The starting design was an antibody Fv directed at the phenol hydroxylase P5 protein from Mycobacteriaceae. It sat across a short target helix and the neighboring loops and strands, with the heavy chain making most of the contact. Every structure and binding effect described here was computed, not measured.

Target: MLADKHSITVEPSGIELEVHDGETIMGAALRAGYRWPSLCGGDGTCSICWVEVLSGGRRLSEAGPAERDTLELVPALVRRTRVVRLACQARVQGDVRVRKTGVKPRTSGVSEAPD

Starting design: VH: EVQLVESGGGLVQPGGSLRLSCAASGFDFDDHLMNWVRQAPGKGLEWVGEIDSRGNGGTTHYAESVKGRFTISRDDSKNSLYLQMNSLKTEDTAVYYCARIGRIRLDDDDDDDYDEPWGQGTTVTVSS VL: DIVMTQTPLSLSVTPGQPASISCKSSQSLLFQGKRNILNWVLQKPGQSPQRLIYEASNRSSGVPDRFSGSGSGTDFTLKISRVEAEDVGVYYCMQFISLPTFGQGTKLEIK

Modelled complex:
Amino acid sequence: MLADKHSITVEPSGIELEVHDGETIMGAALRAGYRWPSLCGGDGTCSICWVEVLSGGRRLSEAGPAERDTLELVPALVRRTRVVRLACQARVQGDVRVRKTGVKPRTSGVSEAPD
Amino acid sequence: EVQLVESGGGLVQPGGSLRLSCAASGFDFDDHLMNWVRQAPGKGLEWVGEIDSRGNGGTTHYAESVKGRFTISRDDSKNSLYLQMNSLKTEDTAVYYCARIGRIRLDDDDDDDYDEPWGQGTTVTVSS
Amino acid sequence: DIVMTQTPLSLSVTPGQPASISCKSSQSLLFQGKRNILNWVLQKPGQSPQRLIYEASNRSSGVPDRFSGSGSGTDFTLKISRVEAEDVGVYYCMQFISLPTFGQGTKLEIK
Repeated sequence: MLADKHSITVEPSGIELEVHDGETIMGAALRAGYRWPSLCGGDGTCSICWVEVLSGGRRLSEAGPAERDTLELVPALVRRTRVVRLACQARVQGDVRVRKTGVKPRTSGVSEAPD
Repeated sequence: EVQLVESGGGLVQPGGSLRLSCAASGFDFDDHLMNWVRQAPGKGLEWVGEIDSRGNGGTTHYAESVKGRFTISRDDSKNSLYLQMNSLKTEDTAVYYCARIGRIRLDDDDDDDYDEPWGQGTTVTVSS
Repeated sequence: DIVMTQTPLSLSVTPGQPASISCKSSQSLLFQGKRNILNWVLQKPGQSPQRLIYEASNRSSGVPDRFSGSGSGTDFTLKISRVEAEDVGVYYCMQFISLPTFGQGTKLEIK
């Protein structure tokens, strides 16, 4: 085994992602050809990429001070009643299940079909 | 089955200290904000304090009546919640409950009927 | 802190008759214009509290449909359409939009 491999399950879409050594949640999604809601390109300076952790929160890297500061942009009631992380900062150290809407396969510049 | 079991209650003199424990089972304890709530004899429910999940920074908040005297902690490896009570007063006499209170739905597709279990309580009596 | 005020503080009800409990909060409990962060909790004699209603109007699993919650913002009501002997206990409204607080409780007794 040359690298640790873990999986991320993304709800409600049902997307399953393989995670390579040291990858963030968002990083794994982007590598697998998905787009992840984000405005800051993964710098950890906006909260748009935030995700609810449904299970496996202890199997994510510990949030640093910068991530914690940015998470304050998430409404306080949400932060208080749900486990939230920045998908662009949280490194996966074991199997996790997360909730994030808007994670979709990347299209080659073609707009998605209308409703 | 989700269970919360409090222990460590007893008789203590004013000014004394006591530590309560709450053992959790049947859920992923480390992902949940946990609460202490108390009920003085013949009185209503009073929120004592909370501790957030470790993933959310483990931040604590306290009711003004106990701030500075009580400390909430958690040991996620033991699925345990603790309440350290110092400088106890007679008005701290109560049954103390641990509880998992309050989870909001994030959107209309979130159909999780989240349980909000309470333990059976442990009695603390502060008297000389 | 958000003050939760219940009325009445005591009810004595003939079995089969309706009961109504009011809860008023000192601040709006409406989160993001959509969800009221208000629970109703029942403590039966000798038992731990248990949640009856969440988000002002949703019954918890196993709660009979004779219990209904309504209201929004700062004014909330719990109704029992036909009181039964097993409904005795103390009813609390509580909020957790900020640090949790409880109403004073309404003791329901059978007359």

H: and L: mark the binder's heavy and light chains, and unprefixed residues belong to the target. Numbering is sequential along each chain.

CDR-H3 and CDR-L1 covered the helix residues Leu77 and Val78, while acidic heavy-chain residues paired with Arg58, Arg80 and Arg82. Each step was made from, and compared with, the best design so far, called the template.

## Step 1

H:Asp30 to Glu lengthened a CDR-H1 side chain that formed a salt bridge with Arg58. Predicted binding was essentially unchanged, and the template was kept. Glutamate preserved the bridge and added a hydrogen bond to the Arg58 backbone, suggesting that either acid could serve.

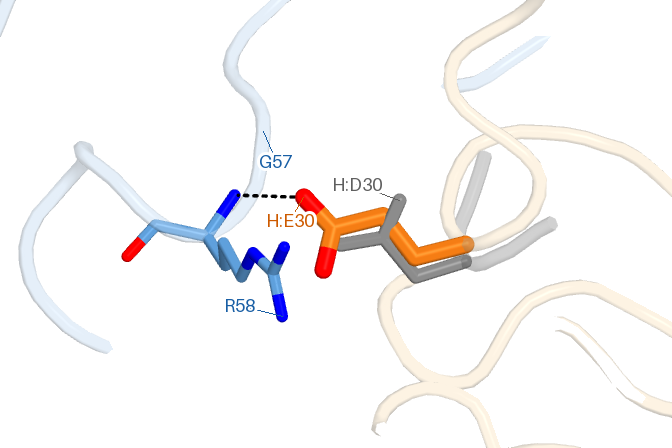
H:Asp30 (gray) to Glu (orange), with target Gly57 and Arg58 in blue. The close-ups each come from a single predicted structure, whose polar contacts are dashed; the text follows the consensus of the predictions, so the two can differ.

## Step 2

H:Asn56 to Trp replaced a CDR-H2 amide that hydrogen-bonded to the backbone of Arg79, Arg82 and Val84. The substitution was computed to be unfavorable and was dropped. The variant could not be placed reliably, perhaps because the indole was too bulky so near the target backbone.

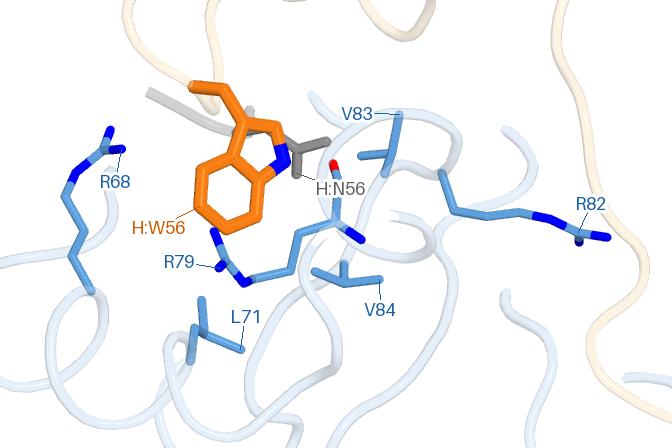
H:Asn56 to Trp, near Arg79, Arg82 and Val84.

## Step 3

H:Asp109 to Asn was combined with L:Phe31 to Met and L:Ile37 to Tyr. The aspartate had no stable contact, the phenylalanine lay against Pro75, Leu77 and Val78, and the isoleucine met Leu77. Predicted binding was much weaker, so the template stood. No dependable pose emerged; disturbed packing around Leu77 was a plausible cause, though no substitution was isolated.

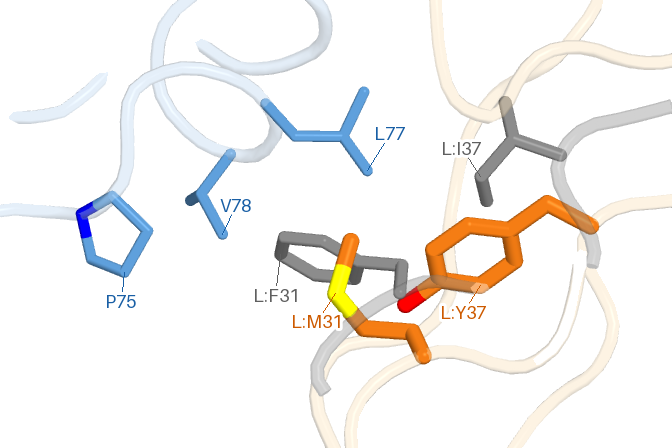
L:Phe31 to Met and L:Ile37 to Tyr, beside Pro75, Leu77 and Val78.

## Step 4

H:Ile104 to Ser and H:Leu106 to Tyr altered CDR-H3. The isoleucine had rested on Leu77 and Val78, its backbone bonded to Arg82, and the leucine on Trp50, Glu52, Val78 and Arg82. The pair was computed to be strongly unfavorable and was discarded. Its contacts were uncertain, but exchanging two aliphatic side chains for more polar ones probably cost hydrophobic packing.

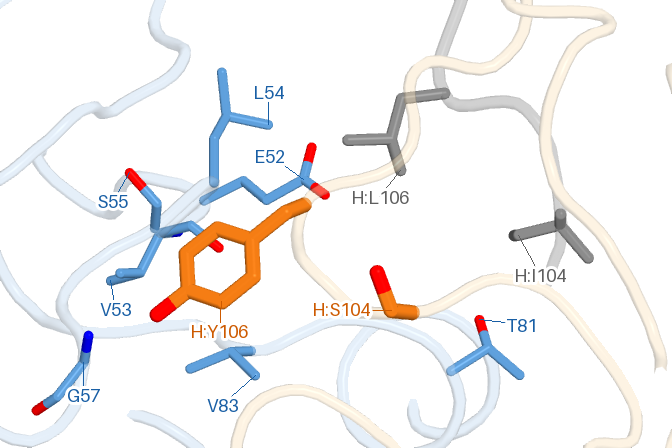
H:Ile104 to Ser and H:Leu106 to Tyr, overlaid on the template's pose, with Glu52, Leu54, Thr81 and Val83.

## Step 5

This step made H:Asp31 to Tyr, H:Arg103 to Tyr and L:Phe31 to Met. H:Asp31 had grazed Leu54 through Gly57 and Val83, H:Arg103 had paired with Glu52 and lain against Arg82, and L:Phe31 had covered Pro75, Leu77 and Val78. Predicted binding weakened, and none was retained. With the pose unresolved, loss of the Glu52 bridge or of aromatic packing remained only possible explanations.

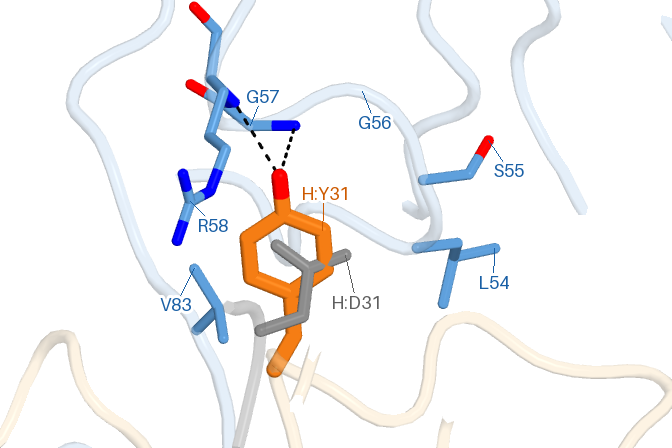
H:Asp31 to Tyr, beside Leu54 through Arg58 and Val83.

## Step 6

H:Leu33 to Ile and L:Ser98 to Arg changed two neighbors of Arg80, the first packed against it and the second bonded to it through the backbone. The computed effect was neutral, leaving the template in place. Isoleucine also reached Thr81 and Arg82, and H:Ser53 met Val83, while H:Leu106 left Glu52. The light-chain bond survived, presumably because it needed no particular side chain.

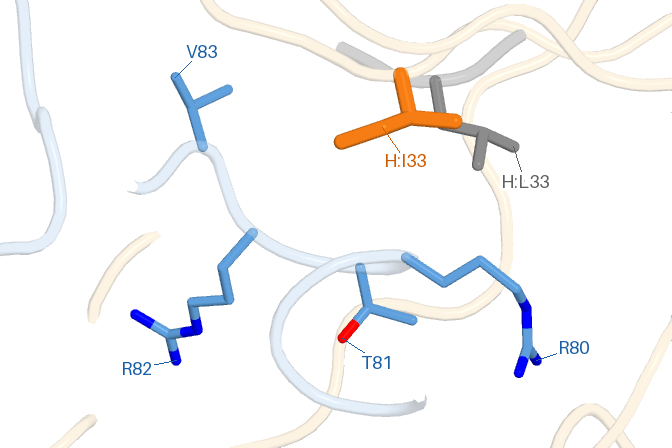
H:Leu33 to Ile, with Arg80 through Val83.

## Step 7

H:Leu33 to Gln, at the Arg80 contact, accompanied H:Asp109 to Trp, at a position without a consistent partner. Together they were computed to be unfavorable and were set aside. The modelled placement was too uncertain to show whether the added polarity or the added bulk mattered.

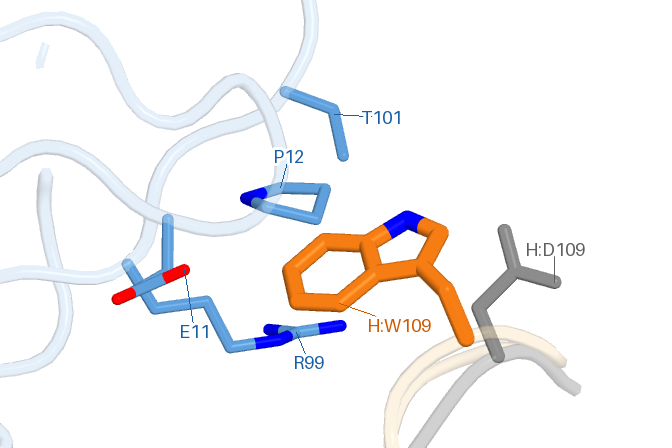
H:Asp109 to Trp, with Glu11, Pro12, Arg99 and Thr101.

## Step 8

H:Arg54 to Tyr, H:Asn56 to Ile and L:Pro100 to Tyr replaced, respectively, a salt-bridge partner of Glu62, the amide bonded to the target backbone, and a marginal neighbor of Arg80. Predicted binding stayed about level, and the template remained. H:Tyr54 leaned on Arg58, H:Ile56 only brushed Val84, and L:Tyr100 stayed marginal, while CDR-L3 lost packing on Thr81 and a bond to Arg80. The new packing may have offset the losses, or the lost contacts may have contributed little.

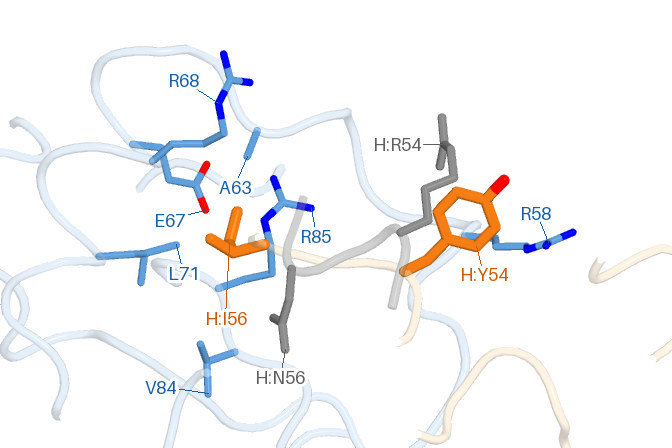
H:Arg54 to Tyr and H:Asn56 to Ile, near Arg58, Glu67 and Val84.

## Step 9

H:Asp31 to Glu and H:Asp109 to Glu extended two acids, one skimming the region around Gly56 and the other lacking a steady contact. Predicted binding was much stronger, and this variant became the template.

H:Glu31 packed against Ser55 and hydrogen-bonded to the backbone of Gly56 and Gly57. H:Glu109 formed a salt bridge with Arg82 and lay against Arg99, although it approached the like-charged Glu52. Further bridges joined H:Asp28 to Arg97 and H:Asp108 to Arg99, and the H:Ile104 backbone bonded to Thr81. Some packing on Arg58 and Arg80 was lost, as was a bond to Val84. The extra methylenes likely brought the carboxylates within reach of partners, but their contributions were not separated.

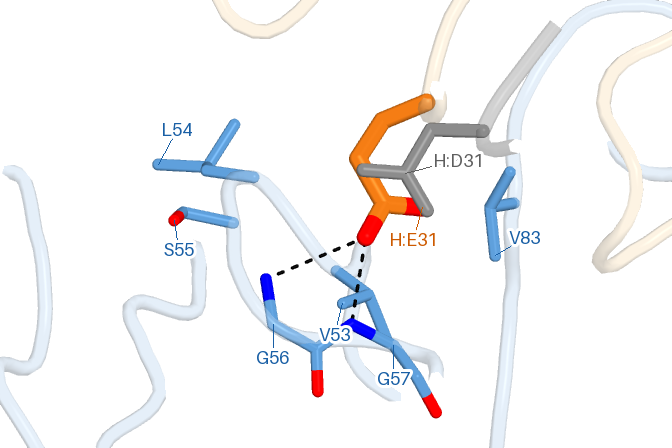
H:Asp31 to Glu, with Val53 through Gly57 and Val83.

## Step 10

H:Ile104 to Tyr changed the residue facing Leu77 and Val78, whose backbone now bonded to Thr81 and Arg82. It was computed to be highly unfavorable and was not kept. No reliable pose was obtained; the large phenolic ring may have fitted poorly against the helix.

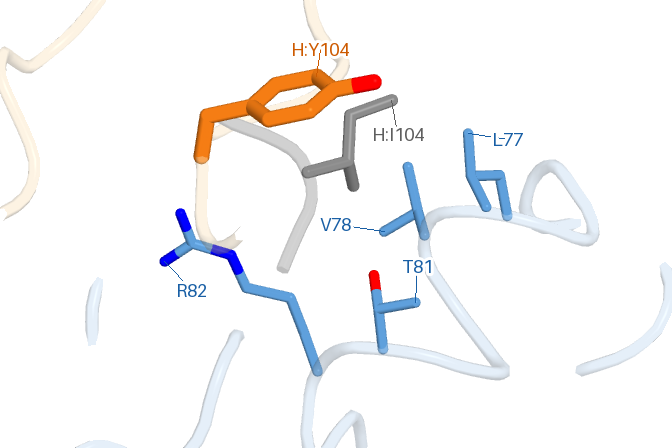
H:Ile104 to Tyr, overlaid on the template's pose, with Leu77, Val78, Thr81 and Arg82.

## Step 11

H:Ile104 to Val removed one carbon from the same helix-facing side chain. Predicted binding was stronger, giving a new template. Valine retained Leu77, Val78 and the backbone bond to Arg82, though not that to Thr81. Elsewhere, H:Glu31 gained packing on Val83, H:Leu33 on Arg80 and L:Phe31 on Val78. The smaller branched residue may have let neighboring loops settle closer.

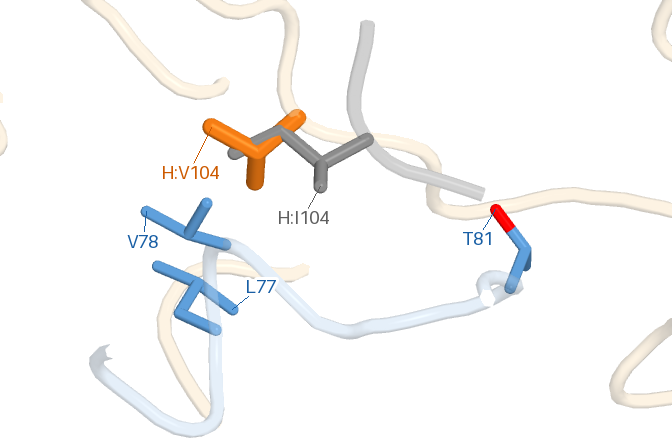
H:Ile104 to Val, beside Leu77, Val78 and Thr81.

## Step 12

H:Glu31 to Ile, H:Arg103 to His and L:Phe96 to Ile were made together. The glutamate had engaged Ser55 through Gly57 and Val83, the arginine had bridged to Glu52 and touched Thr81 and Arg82, and the phenylalanine had grazed Leu77 and Arg80. Predicted binding was far weaker, and the template was retained. H:Ile31 met Leu54 and Val83 without hydrogen bonds, the other two made only glancing contact, and the bridges to Glu52 and Arg97 disappeared. These combined polar losses were the likely cause.

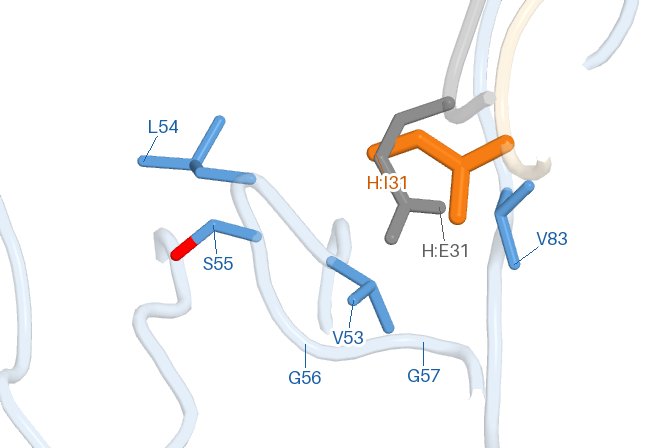
H:Glu31 to Ile, with Val53 through Gly57 and Val83.

## Step 13

H:Val104 to Phe put an aromatic ring at the contact with Leu77 and Val78. Computed to be very unfavorable, it was not adopted. Phenylalanine kept the valine's contacts and added Thr81. Other contacts formed too, but H:Glu31 lost Val83 and H:Asp108 lost Thr101. The ring may have shifted the binder, although the contacts did not explain so large an effect.

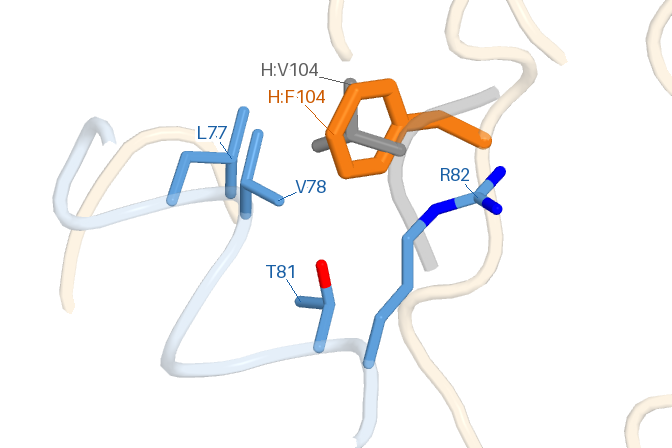
H:Val104 to Phe, with the template overlaid on the variant's pose, near Leu77, Val78, Thr81 and Arg82.

## Step 14

H:Asp30 to Glu, at the Arg58 salt bridge, was joined by H:Arg105 to Tyr and L:Gln32 to Asp, at positions lightly touching Arg82 and Pro75, respectively. The combination was computed to be favorable and was carried forward. H:Glu30 kept the bridge, H:Tyr105 remained peripheral, and L:Asp32 had no persistent contact. L:Phe31 gained Pro75, while H:Glu31 lost Val83. These small shifts offered no clear explanation, but a more negative binder may have suited this arginine-rich surface.

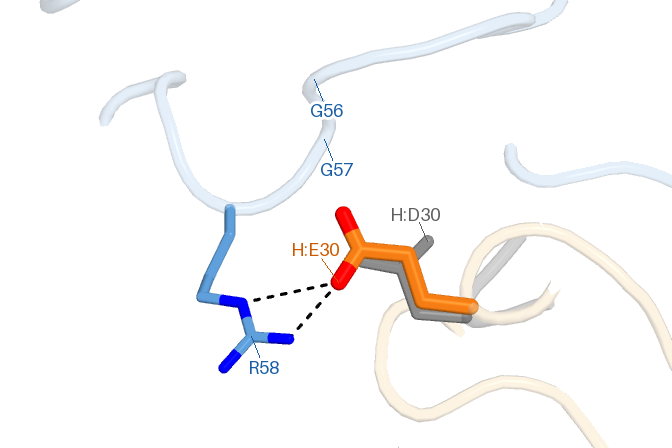
H:Asp30 to Glu, beside Gly56, Gly57 and Arg58.

## The final design

The step 14 variant ranked highest, with much stronger predicted binding than the starting design. It differed by H:Glu30, H:Glu31, H:Val104, H:Tyr105, H:Glu109 and L:Asp32.

Final design: VH: EVQLVESGGGLVQPGGSLRLSCAASGFDFEEHLMNWVRQAPGKGLEWVGEIDSRGNGGTTHYAESVKGRFTISRDDSKNSLYLQMNSLKTEDTAVYYCARIGRVYLDDEDDDDYDEPWGQGTTVTVSS VL: DIVMTQTPLSLSVTPGQPASISCKSSQSLLFDGKRNILNWVLQKPGQSPQRLIYEASNRSSGVPDRFSGSGSGTDFTLKISRVEAEDVGVYYCMQFISLPTFGQGTKLEIK

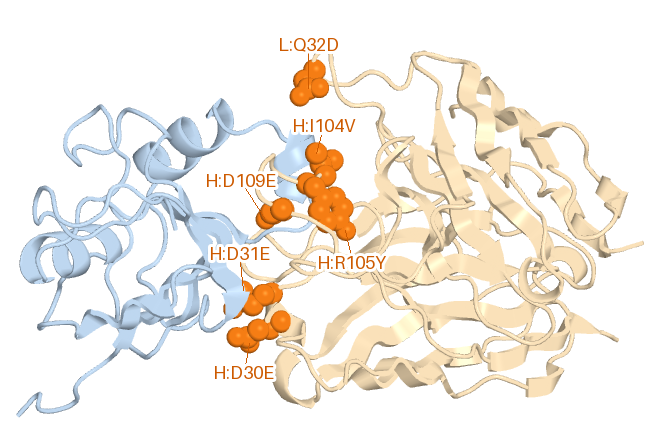
The final complex, with the target pale blue, the binder pale orange and side chains that differ from the start as orange spheres.

## What the predictions favored

The predictions favored a compact hydrophobic contact flanked by acids. A small, branched aliphatic residue at H:104, best as valine, covered Leu77 and Val78 alongside L:Phe31, with L:Ile37 on Leu77 and H:Leu106 on Trp50 and Arg82. As a pair, glutamates were preferred to aspartates at H:31, facing the Gly56 and Gly57 backbone, and H:109, facing Arg82 and Arg99. Acids at H:28, H:30, H:50 and H:108 met Arg97, Arg58, Arg80 and Arg99, respectively, while H:Arg103 paired with Glu52.

The clearest things to avoid were aromatic rings at H:104 and tryptophan at H:56. Combinations that made the hydrophobic contacts more polar, or replaced L:Phe31 or H:Arg103, were also predicted to weaken binding, although their individual substitutions were not tested alone.